Designing an antibody Fv against a Methylococcaceae plasmid stabilization system protein

Target sequence: MKFYFHPQAREELEQAIQFYKSQQAGLEKRFLEAVDDAITRVCRNPLIYRKIDESARKCRLLHFPYAVIFRLASEQIEIVAIMHIRRQPDYWKNRK

Starting Fv (heavy chain HC and light chain LC, each numbered sequentially): VH: EVQLVESGGGLVQPGGSLRLSCAASEFYLDQYAMSWVRQAPGKGLEWVSVIYEKGKTYYADSVKGRFTISRDNSKNTLYLQMNSLRAEDTGVYYCARDLYTILKYWGQGTLVTVSS VL: DIQMTQSPSSLSASVGDRVTITCQASQDISNDLNWYQQKPGKAPKLLIFDSSLLRTGVPSRFSASGSGTDFTFTISSLQPEDIATYYCHQDKTVPQTFGQGTRLEIK

The predicted pose of the binder on its target:
Amino acid sequence: MKFYFHPQAREELEQAIQFYKSQQAGLEKRFLEAVDDAITRVCRNPLIYRKIDESARKCRLLHFPYAVIFRLASEQIEIVAIMHIRRQPDYWKNRK
Amino acid sequence: EVQLVESGGGLVQPGGSLRLSCAASEFYLDQYAMSWVRQAPGKGLEWVSVIYEKGKTYYADSVKGRFTISRDNSKNTLYLQMNSLRAEDTGVYYCARDLYTILKYWGQGTLVTVSS
Amino acid sequence: DIQMTQSPSSLSASVGDRVTITCQASQDISNDLNWYQQKPGKAPKLLIFDSSLLRTGVPSRFSASGSGTDFTFTISSLQPEDIATYYCHQDKTVPQTFGQGTRLEIK
């Protein structure tokens, strides 16, 4: 299934990359692999992830305290947020 | 699943031109960097060019001034315009999705033969 | 430009053997080294990134280590499906560069 990032989700991805790079060399690359794995799982079986509101669903990353927040529309998946699990649970809700 | 399909290869004389295409599916090209990598027959891999999601481009010295990487976001297609072709440009040309220099997804390649 | 020197250029081994390939960078590239497998007529496949990290789904018999200028790739127990050419690749600087490749064959 085709996917795309909301611009603010892309910014969050880049912010997380910069954070992990500053913590340990190579850790940002592990994070990127985990993000790609989560997106791959979402694109294969989006409906196995229960809704967390009227339209959005959540897929947690392996080994990192982040989740992919996504919406399923017709034949596309919108990556709404790359959310740290300790942030306010709905800060992304008004992203279109 | 993410797919990349190259086309436009063929036989061309030295000094000629070709334009390669790489059609992307399952993702949007303008959200990733995209690279071209080539391989001469029986030889190793050679990185050729990259275009970043914001449009910045870089080239290997061996092709600089002769090749131009570009994309058409409305068609979700990457291009490599190859001018002033030389025998040493002969090879299989792959496009690859490039995220923070990790070349995880590759196309099948398209063969370019430069011969008189 | 960063030169990548890979050795050996070719290698024959038996099923079950431990196989080791080395890669040397002309200058310090930290951990910015990747390993690819390429089977005849196919595109390269990423196996290992950041010197030592296995891509998801790559069998555990593949491993790699190193930092700086000297890098090692190992197959702990060679399998028939491992017949391929293996490339190291530095991604620290542009132009990105690849080693010359190691062709691996089964005896």
């Amino acid at each position: 299934m085709k996917f795309y990032f909301h611009p603010q989700a892309r910014e969050e991805l880049e912010q997380a990359i910069q954070f992990y790079k500053s913590q340990q060399a190579g850790l940002e690359k592990r994070f990127l692999e985990a993000v790609d794995d989560a997106i791959t799982r979402v694109c294969r079986n989006p409906l196995i992830y229960r809704k967390i509101d009227e339209s959005a669903r959540k897929c947690r990353l392996l080994h990192f305290p982040y989740a992919v927040i996504f919406r399923l529309a017709s034949e596309q998946i919108e990556i709404v947020a790359i959310m740290h699990i300790r942030r306010q649970p709905d800060y992304w809700k008004n992203r279109k | 699943e993410v797919q990349l399909v190259e086309s436009g290869g063929g036989l061309v004389q030295p000094g000629g031109s070709l334009r390669l295409s790489c059609a992307a599916s399952e993702f949007y090209l303008d959200q990733y960097a995209m690279s071209w990598v080539r391989q001469a027959p029986g030889k190793g891999l050679e990185w050729v060019s990259v275009i970043y999601e914001k449009g910045k481009t870089y080239y290997a010295d061996s092709v600089k001034g002769r090749f131009t990487i570009s994309r058409d976001n409305s068609k979700n297609t990457l291009y490599l315009q190859m001018n002033s072709l030389r025998a040493e440009d002969t090879g299989v040309y792959y496009c690859a999705r490039d995220l923070y220099t990790i070349l995880k997804y590759w196309g099948q390649g398209t063969l370019v033969t430069v011969s008189s | 430009d960063i030169q990548m020197t890979q050795s050996p250029s070719s290698l024959s081994a038996s099923v079950g053997d431990r196989v080791t390939i080395t890669c040397q960078a002309s200058q310090d590239i930290s951990n910015d080294l990747n390993w690819y497998q390429q089977k005849p007529g196919k595109a390269p496949k990423l196996l290992i990134f950041d010197s030592s990290l296995l891509r998801t789904g790559v069998p555990s018999r593949f491993s790699a280590s190193g930092s700086g200028t000297d890098f090692t790739f190992t197959i702990s127990s060679l399998q028939p499906e491992d017949i391929a050419t293996y490339y190291c690749h530095q991604d620290k600087t542009v132009p990105q560069t690849f080693g010359q490749g190691t062709r691996l064959e089964i005896k």

All structures and binding outcomes here are computed predictions, and none has been measured.

1. Q: Is the HC F27R variant predicted to be the better binder?
A: No, predicted worse. HC F27, in CDR-H1, packs against F3 on a target strand. The variant has no reliable pose, but a charged, flexible arginine is probably a poor substitute in this aromatic pairing.

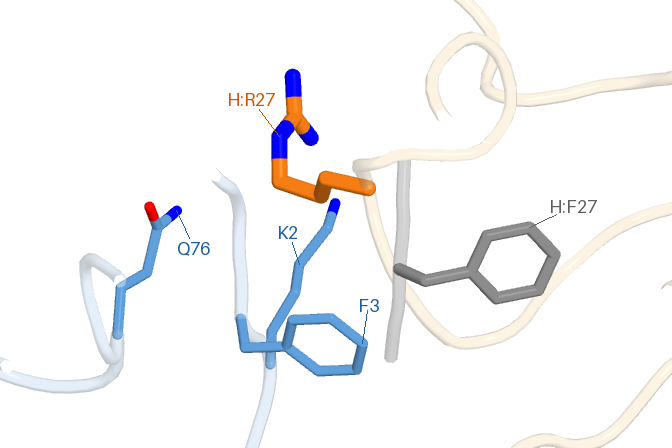
HC F27R overlaid on the parent pose near target K2, F3 and Q76, with the old side chain gray, the new one orange and target residues blue. Only one of the repeated predictions is pictured each time, with dashes for its possible hydrogen bonds; the discussion ignores those that don't recur across predictions.

2. Q: Do HC I102F and LC F49H make the modelled binder stickier?
A: No, less sticky. HC I102 in CDR-H3 and LC F49 in the framework both rest against target K29, and LC F49 also meets target E33. Added bulk or added polarity could disturb this packing, but the variant's pose is too uncertain to tell.

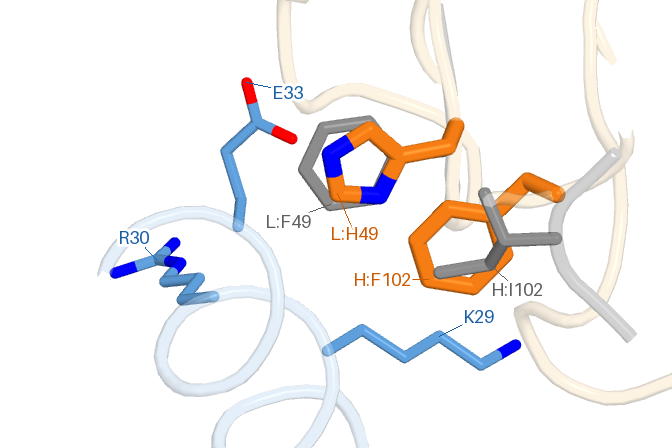
HC I102F and LC F49H overlaid on the parent pose near target K29, R30 and E33.

3. Q: Does LC D32Y leave predicted binding better or worse than the parent sequence's?
A: Worse. LC D32, in CDR-L1, forms a salt bridge with target K29. No dependable pose emerges with tyrosine, whose lack of a negative charge likely explains the decline.

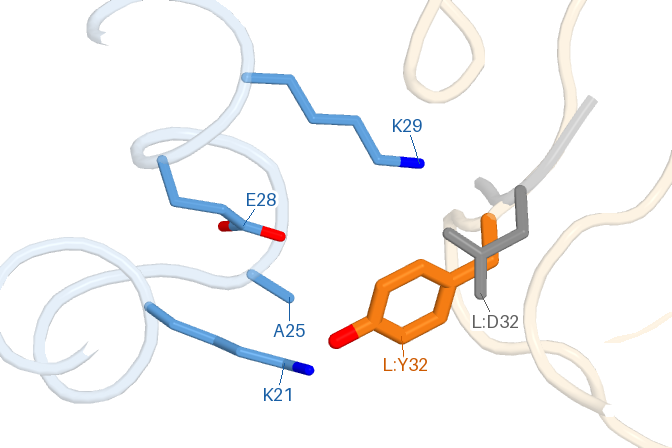
LC D32Y with target K21, A25, E28 and K29.

4. Q: Are HC K104N and LC F49Q together predicted to improve binding?
A: No, predicted worse. HC K104, in CDR-H3, makes salt bridges with target E33 and D36, while LC F49 packs on target K29 and E33. The replacements remove a charge and a ring, and either could matter. The variant cannot be placed confidently.

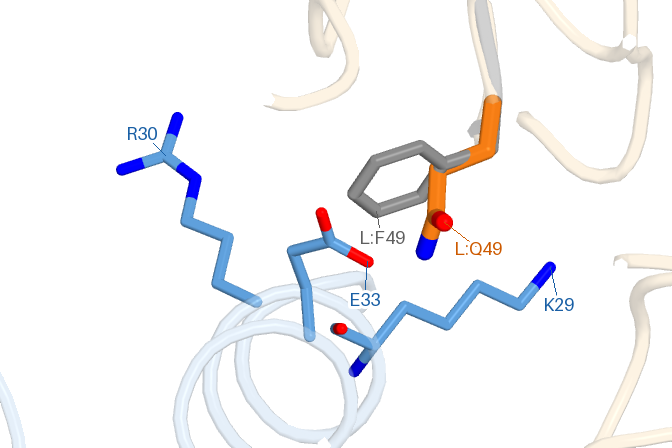
LC F49Q overlaid on the parent pose near target K29, R30 and E33.

5. Q: Is the binder expected to be stickier with HC Y32V and HC R97F?
A: No, less sticky. HC Y32 in CDR-H1 leans on target F3, and HC R97 in CDR-H3 pairs with target D36. Valine has less reach and phenylalanine has no charge, so both may contribute, though the new pose is unresolved.

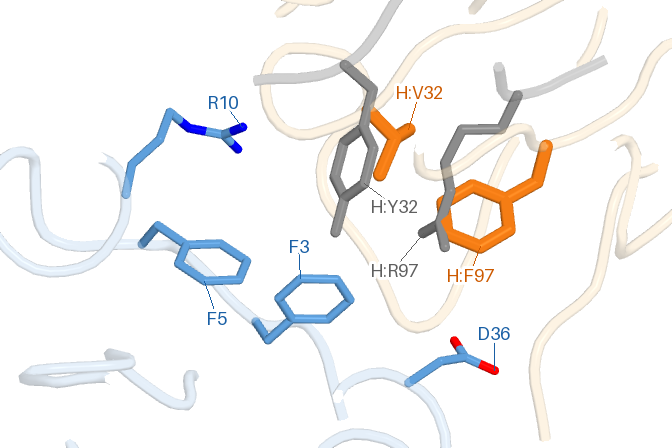
HC Y32V and HC R97F with target F3, F5, R10 and D36.

6. Q: Do LC L53Y and LC R55K, both in CDR-L2, strengthen or weaken predicted binding?
A: They strengthen it greatly. LC Y53 keeps leucine's packing against target R30 and adds a hydrogen bond to it. LC position 55 only grazes target E33 with either residue, and HC Y28 gains packing on target Q76. Tyrosine is the likelier cause, although it is not tested alone. This variant becomes the parent sequence.

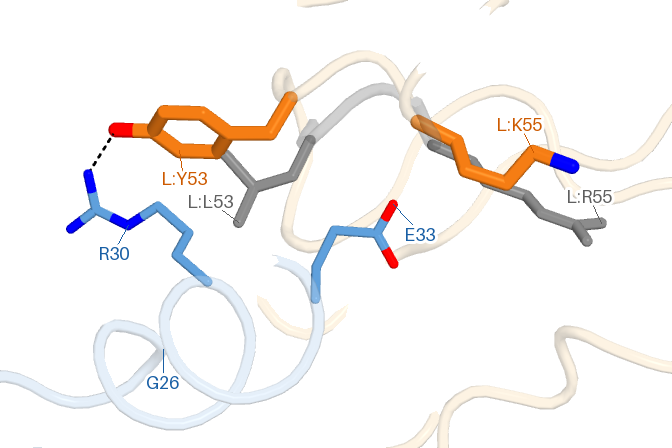
LC L53Y and LC R55K with target G26, R30 and E33.

7. Q: Is the variant with LC N31T and LC K55R predicted to bind better?
A: Yes, predicted better. In CDR-L1, LC N31 has no stable target contact, whereas threonine brushes target A25 and G26. The restored LC R55 still just skims target E33. Such faint contacts do not clearly explain the gain. Both replacements carry forward.

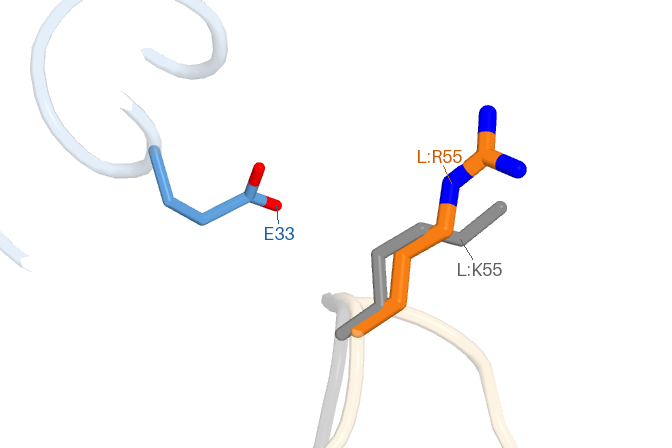
LC K55R with target E33.

8. Q: Do HC Y100L and LC Y53W make the modelled binder stickier?
A: No, less sticky. In CDR-H3, leucine keeps HC Y100's packing on target I17 and L32 and adds target E28 and K29. Tryptophan packs on target R30 and H63 but loses the hydrogen bond to R30. LC T56 also gains contact with target D37. The extra packing may not make up for what one or both tyrosines supply.

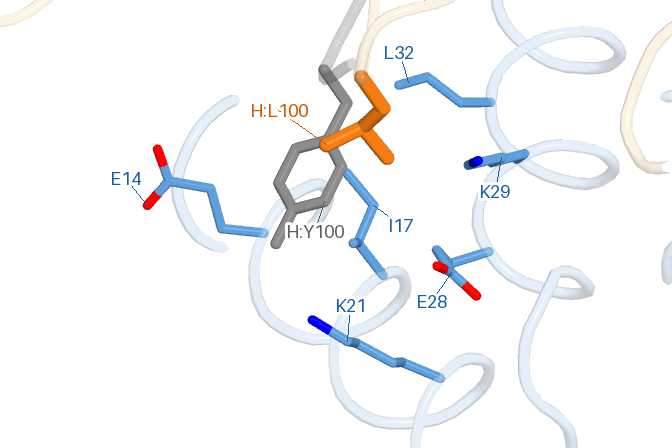
HC Y100L with target E14, I17, K21, E28, K29 and L32.

9. Q: Do HC Y105R and LC T31S leave predicted binding better or worse?
A: Far worse. HC Y105, in CDR-H3, both packs against and hydrogen-bonds to target D36. Arginine instead forms a salt bridge there and a hydrogen bond to target T40, while LC S31 brushes only target A25. The ring's fit may matter more than another charge pair, but the two replacements are not separated.

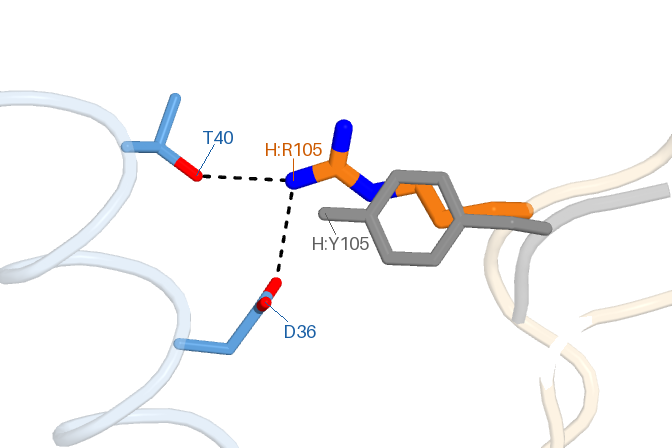
HC Y105R with target D36 and T40.

10. Q: Are HC Y28D and LC Y53L predicted to give a better binder?
A: No, predicted far worse. HC Y28, in CDR-H1, lies across target K2, F3 and Y4 and hydrogen-bonds to target Q76. Aspartate trades all this for a salt bridge with K2. LC L53 cannot hydrogen-bond to target R30, and LC F49 loses its packing on that arginine. Both sites plausibly suffer.

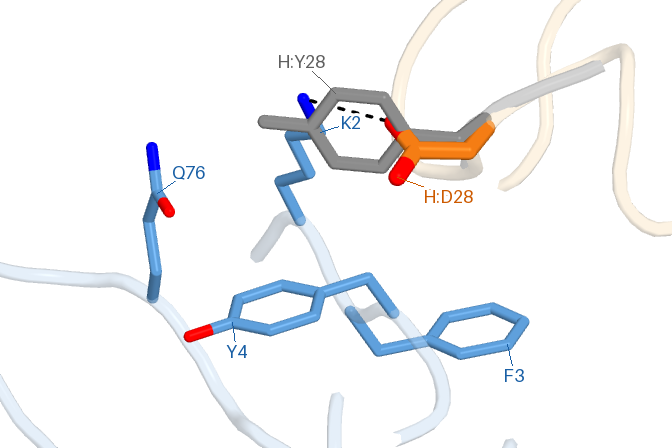
HC Y28D with target K2, F3, Y4 and Q76.

11. Q: Is the binder expected to be stickier with HC Y28H and HC Y105L?
A: No, much less sticky. Histidine still packs on target K2 and Y4 but misses F3 and Q76. Leucine gives up the hold on target D36 and finds no lasting contact. Either position may need tyrosine's long ring and hydroxyl.

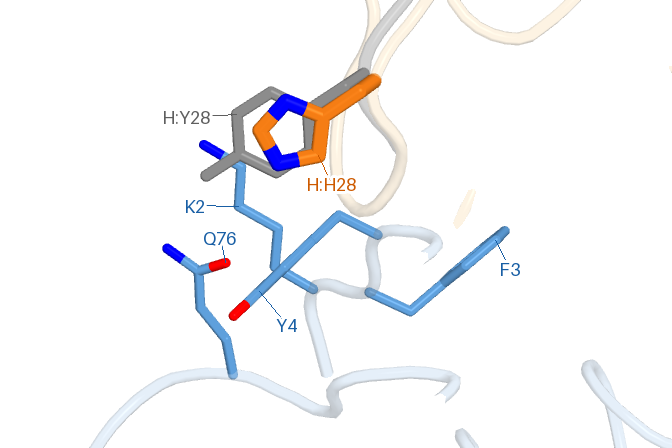
HC Y28H with target K2, F3, Y4 and Q76.

12. Q: Does LC D50S leave predicted binding better or worse?
A: Neither; it looks about equal. LC D50, in CDR-L2, packs on target G26 and K29 and forms a salt bridge with target R30. Serine only grazes the first two, and LC Y53's hydrogen bond to R30 also disappears. The contacts do not explain this tolerance. The parent sequence keeps aspartate.

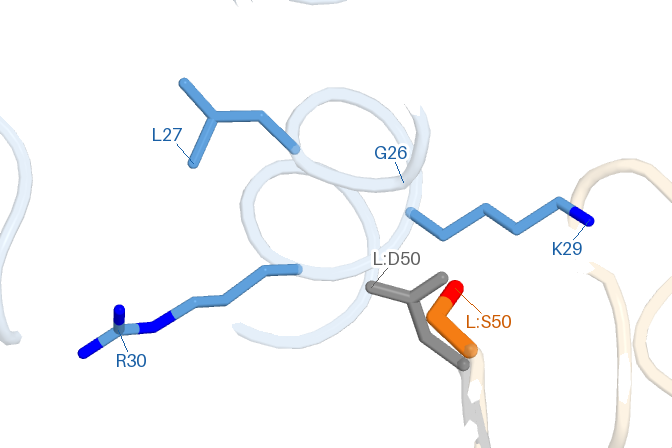
LC D50S with target G26, L27, K29 and R30.

13. Q: Is the HC K104A variant predicted to be the better binder?
A: No, predicted far worse. Alanine loses lysine's salt bridges with target E33 and D36, along with its packing on D36. This lone replacement suggests that the acidic patch needs a long, positive side chain, consistent with trial 4.

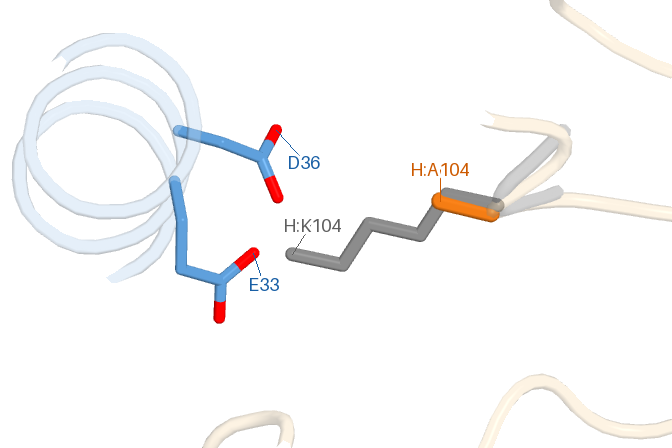
HC K104A with target E33 and D36.

14. Q: Do HC Y28T and HC Y32A make the modelled binder stickier?
A: No, much less sticky. Both tyrosines pack on target F3, and HC Y28 also reaches target K2, Y4 and Q76. The variant has no trustworthy pose, but two small side chains probably cannot cover this strand.

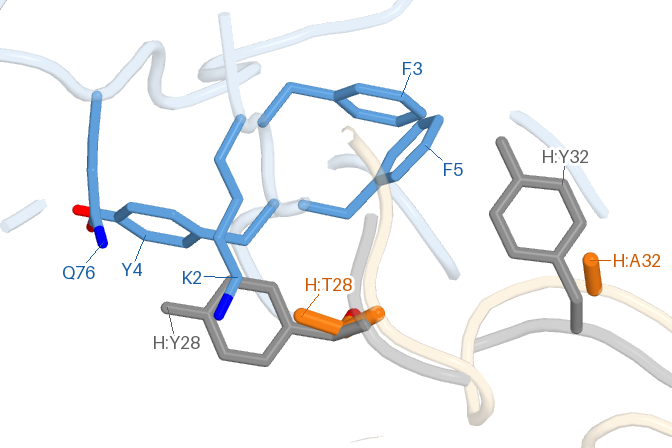
HC Y28T and HC Y32A with target K2, F3, Y4, F5 and Q76.

15. Q: Does HC D98N leave predicted binding better or worse?
A: Better. Neither residue at this CDR-H3 position steadily touches the target, but neighboring HC L99 gains packing on target E33. The effect is presumably indirect: removing a negative charge may reshape the loop or ease its approach to the acidic helix. The replacement is kept.

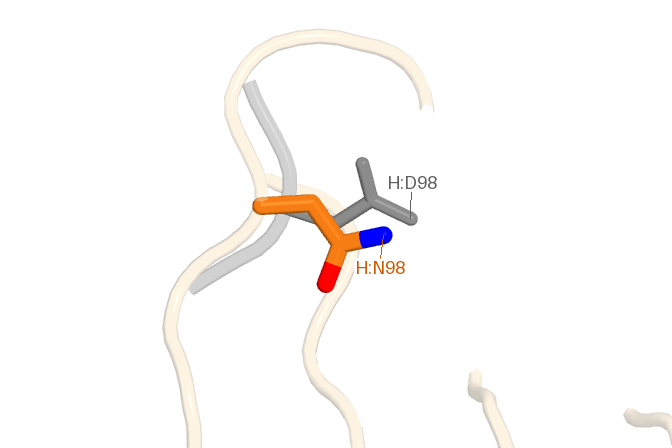
HC D98N, with no target residue close enough to draw.

The best design carries HC D98N, LC N31T and LC L53Y, and is predicted to bind far better than the starting Fv.

Final sequence: VH: EVQLVESGGGLVQPGGSLRLSCAASEFYLDQYAMSWVRQAPGKGLEWVSVIYEKGKTYYADSVKGRFTISRDNSKNTLYLQMNSLRAEDTGVYYCARNLYTILKYWGQGTLVTVSS VL: DIQMTQSPSSLSASVGDRVTITCQASQDISTDLNWYQQKPGKAPKLLIFDSSYLRTGVPSRFSASGSGTDFTFTISSLQPEDIATYYCHQDKTVPQTFGQGTRLEIK

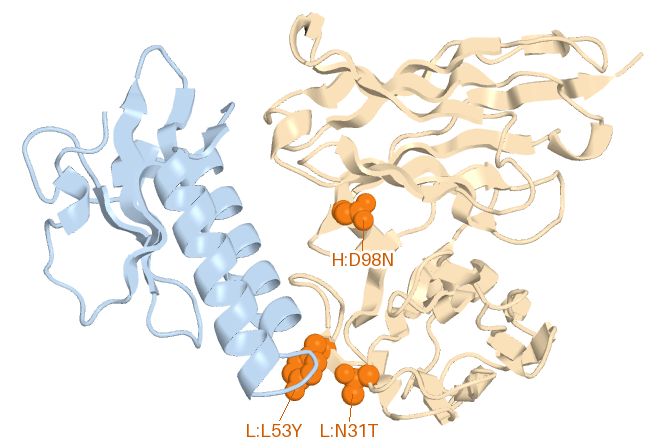
The final complex, with the target pale blue, the binder pale orange and side chains that differ from the start as orange spheres.

Along the target strand from K2 to Y4, the predictions favor aromatic side chains: HC F27, Y28 and Y32. On the helix, they favor opposite charges, with HC K104 facing target E33 and D36 and LC D32 facing target K29. HC R97 also pairs with target D36, though it is never changed alone.

Paired replacements suggest keeping tyrosines that both pack and hydrogen-bond, at HC 105 against target D36 and LC 53 against target R30. They also support nonpolar packing from HC Y100, HC I102 and LC F49 around target K29 and L32. HC 98 is predicted to do better with neutral asparagine, while LC 50 tolerates serine.

The predictions argue against shrinking the interface aromatics, removing the charge at HC 104 or LC 32, or trading a well-packed ring for a new salt bridge.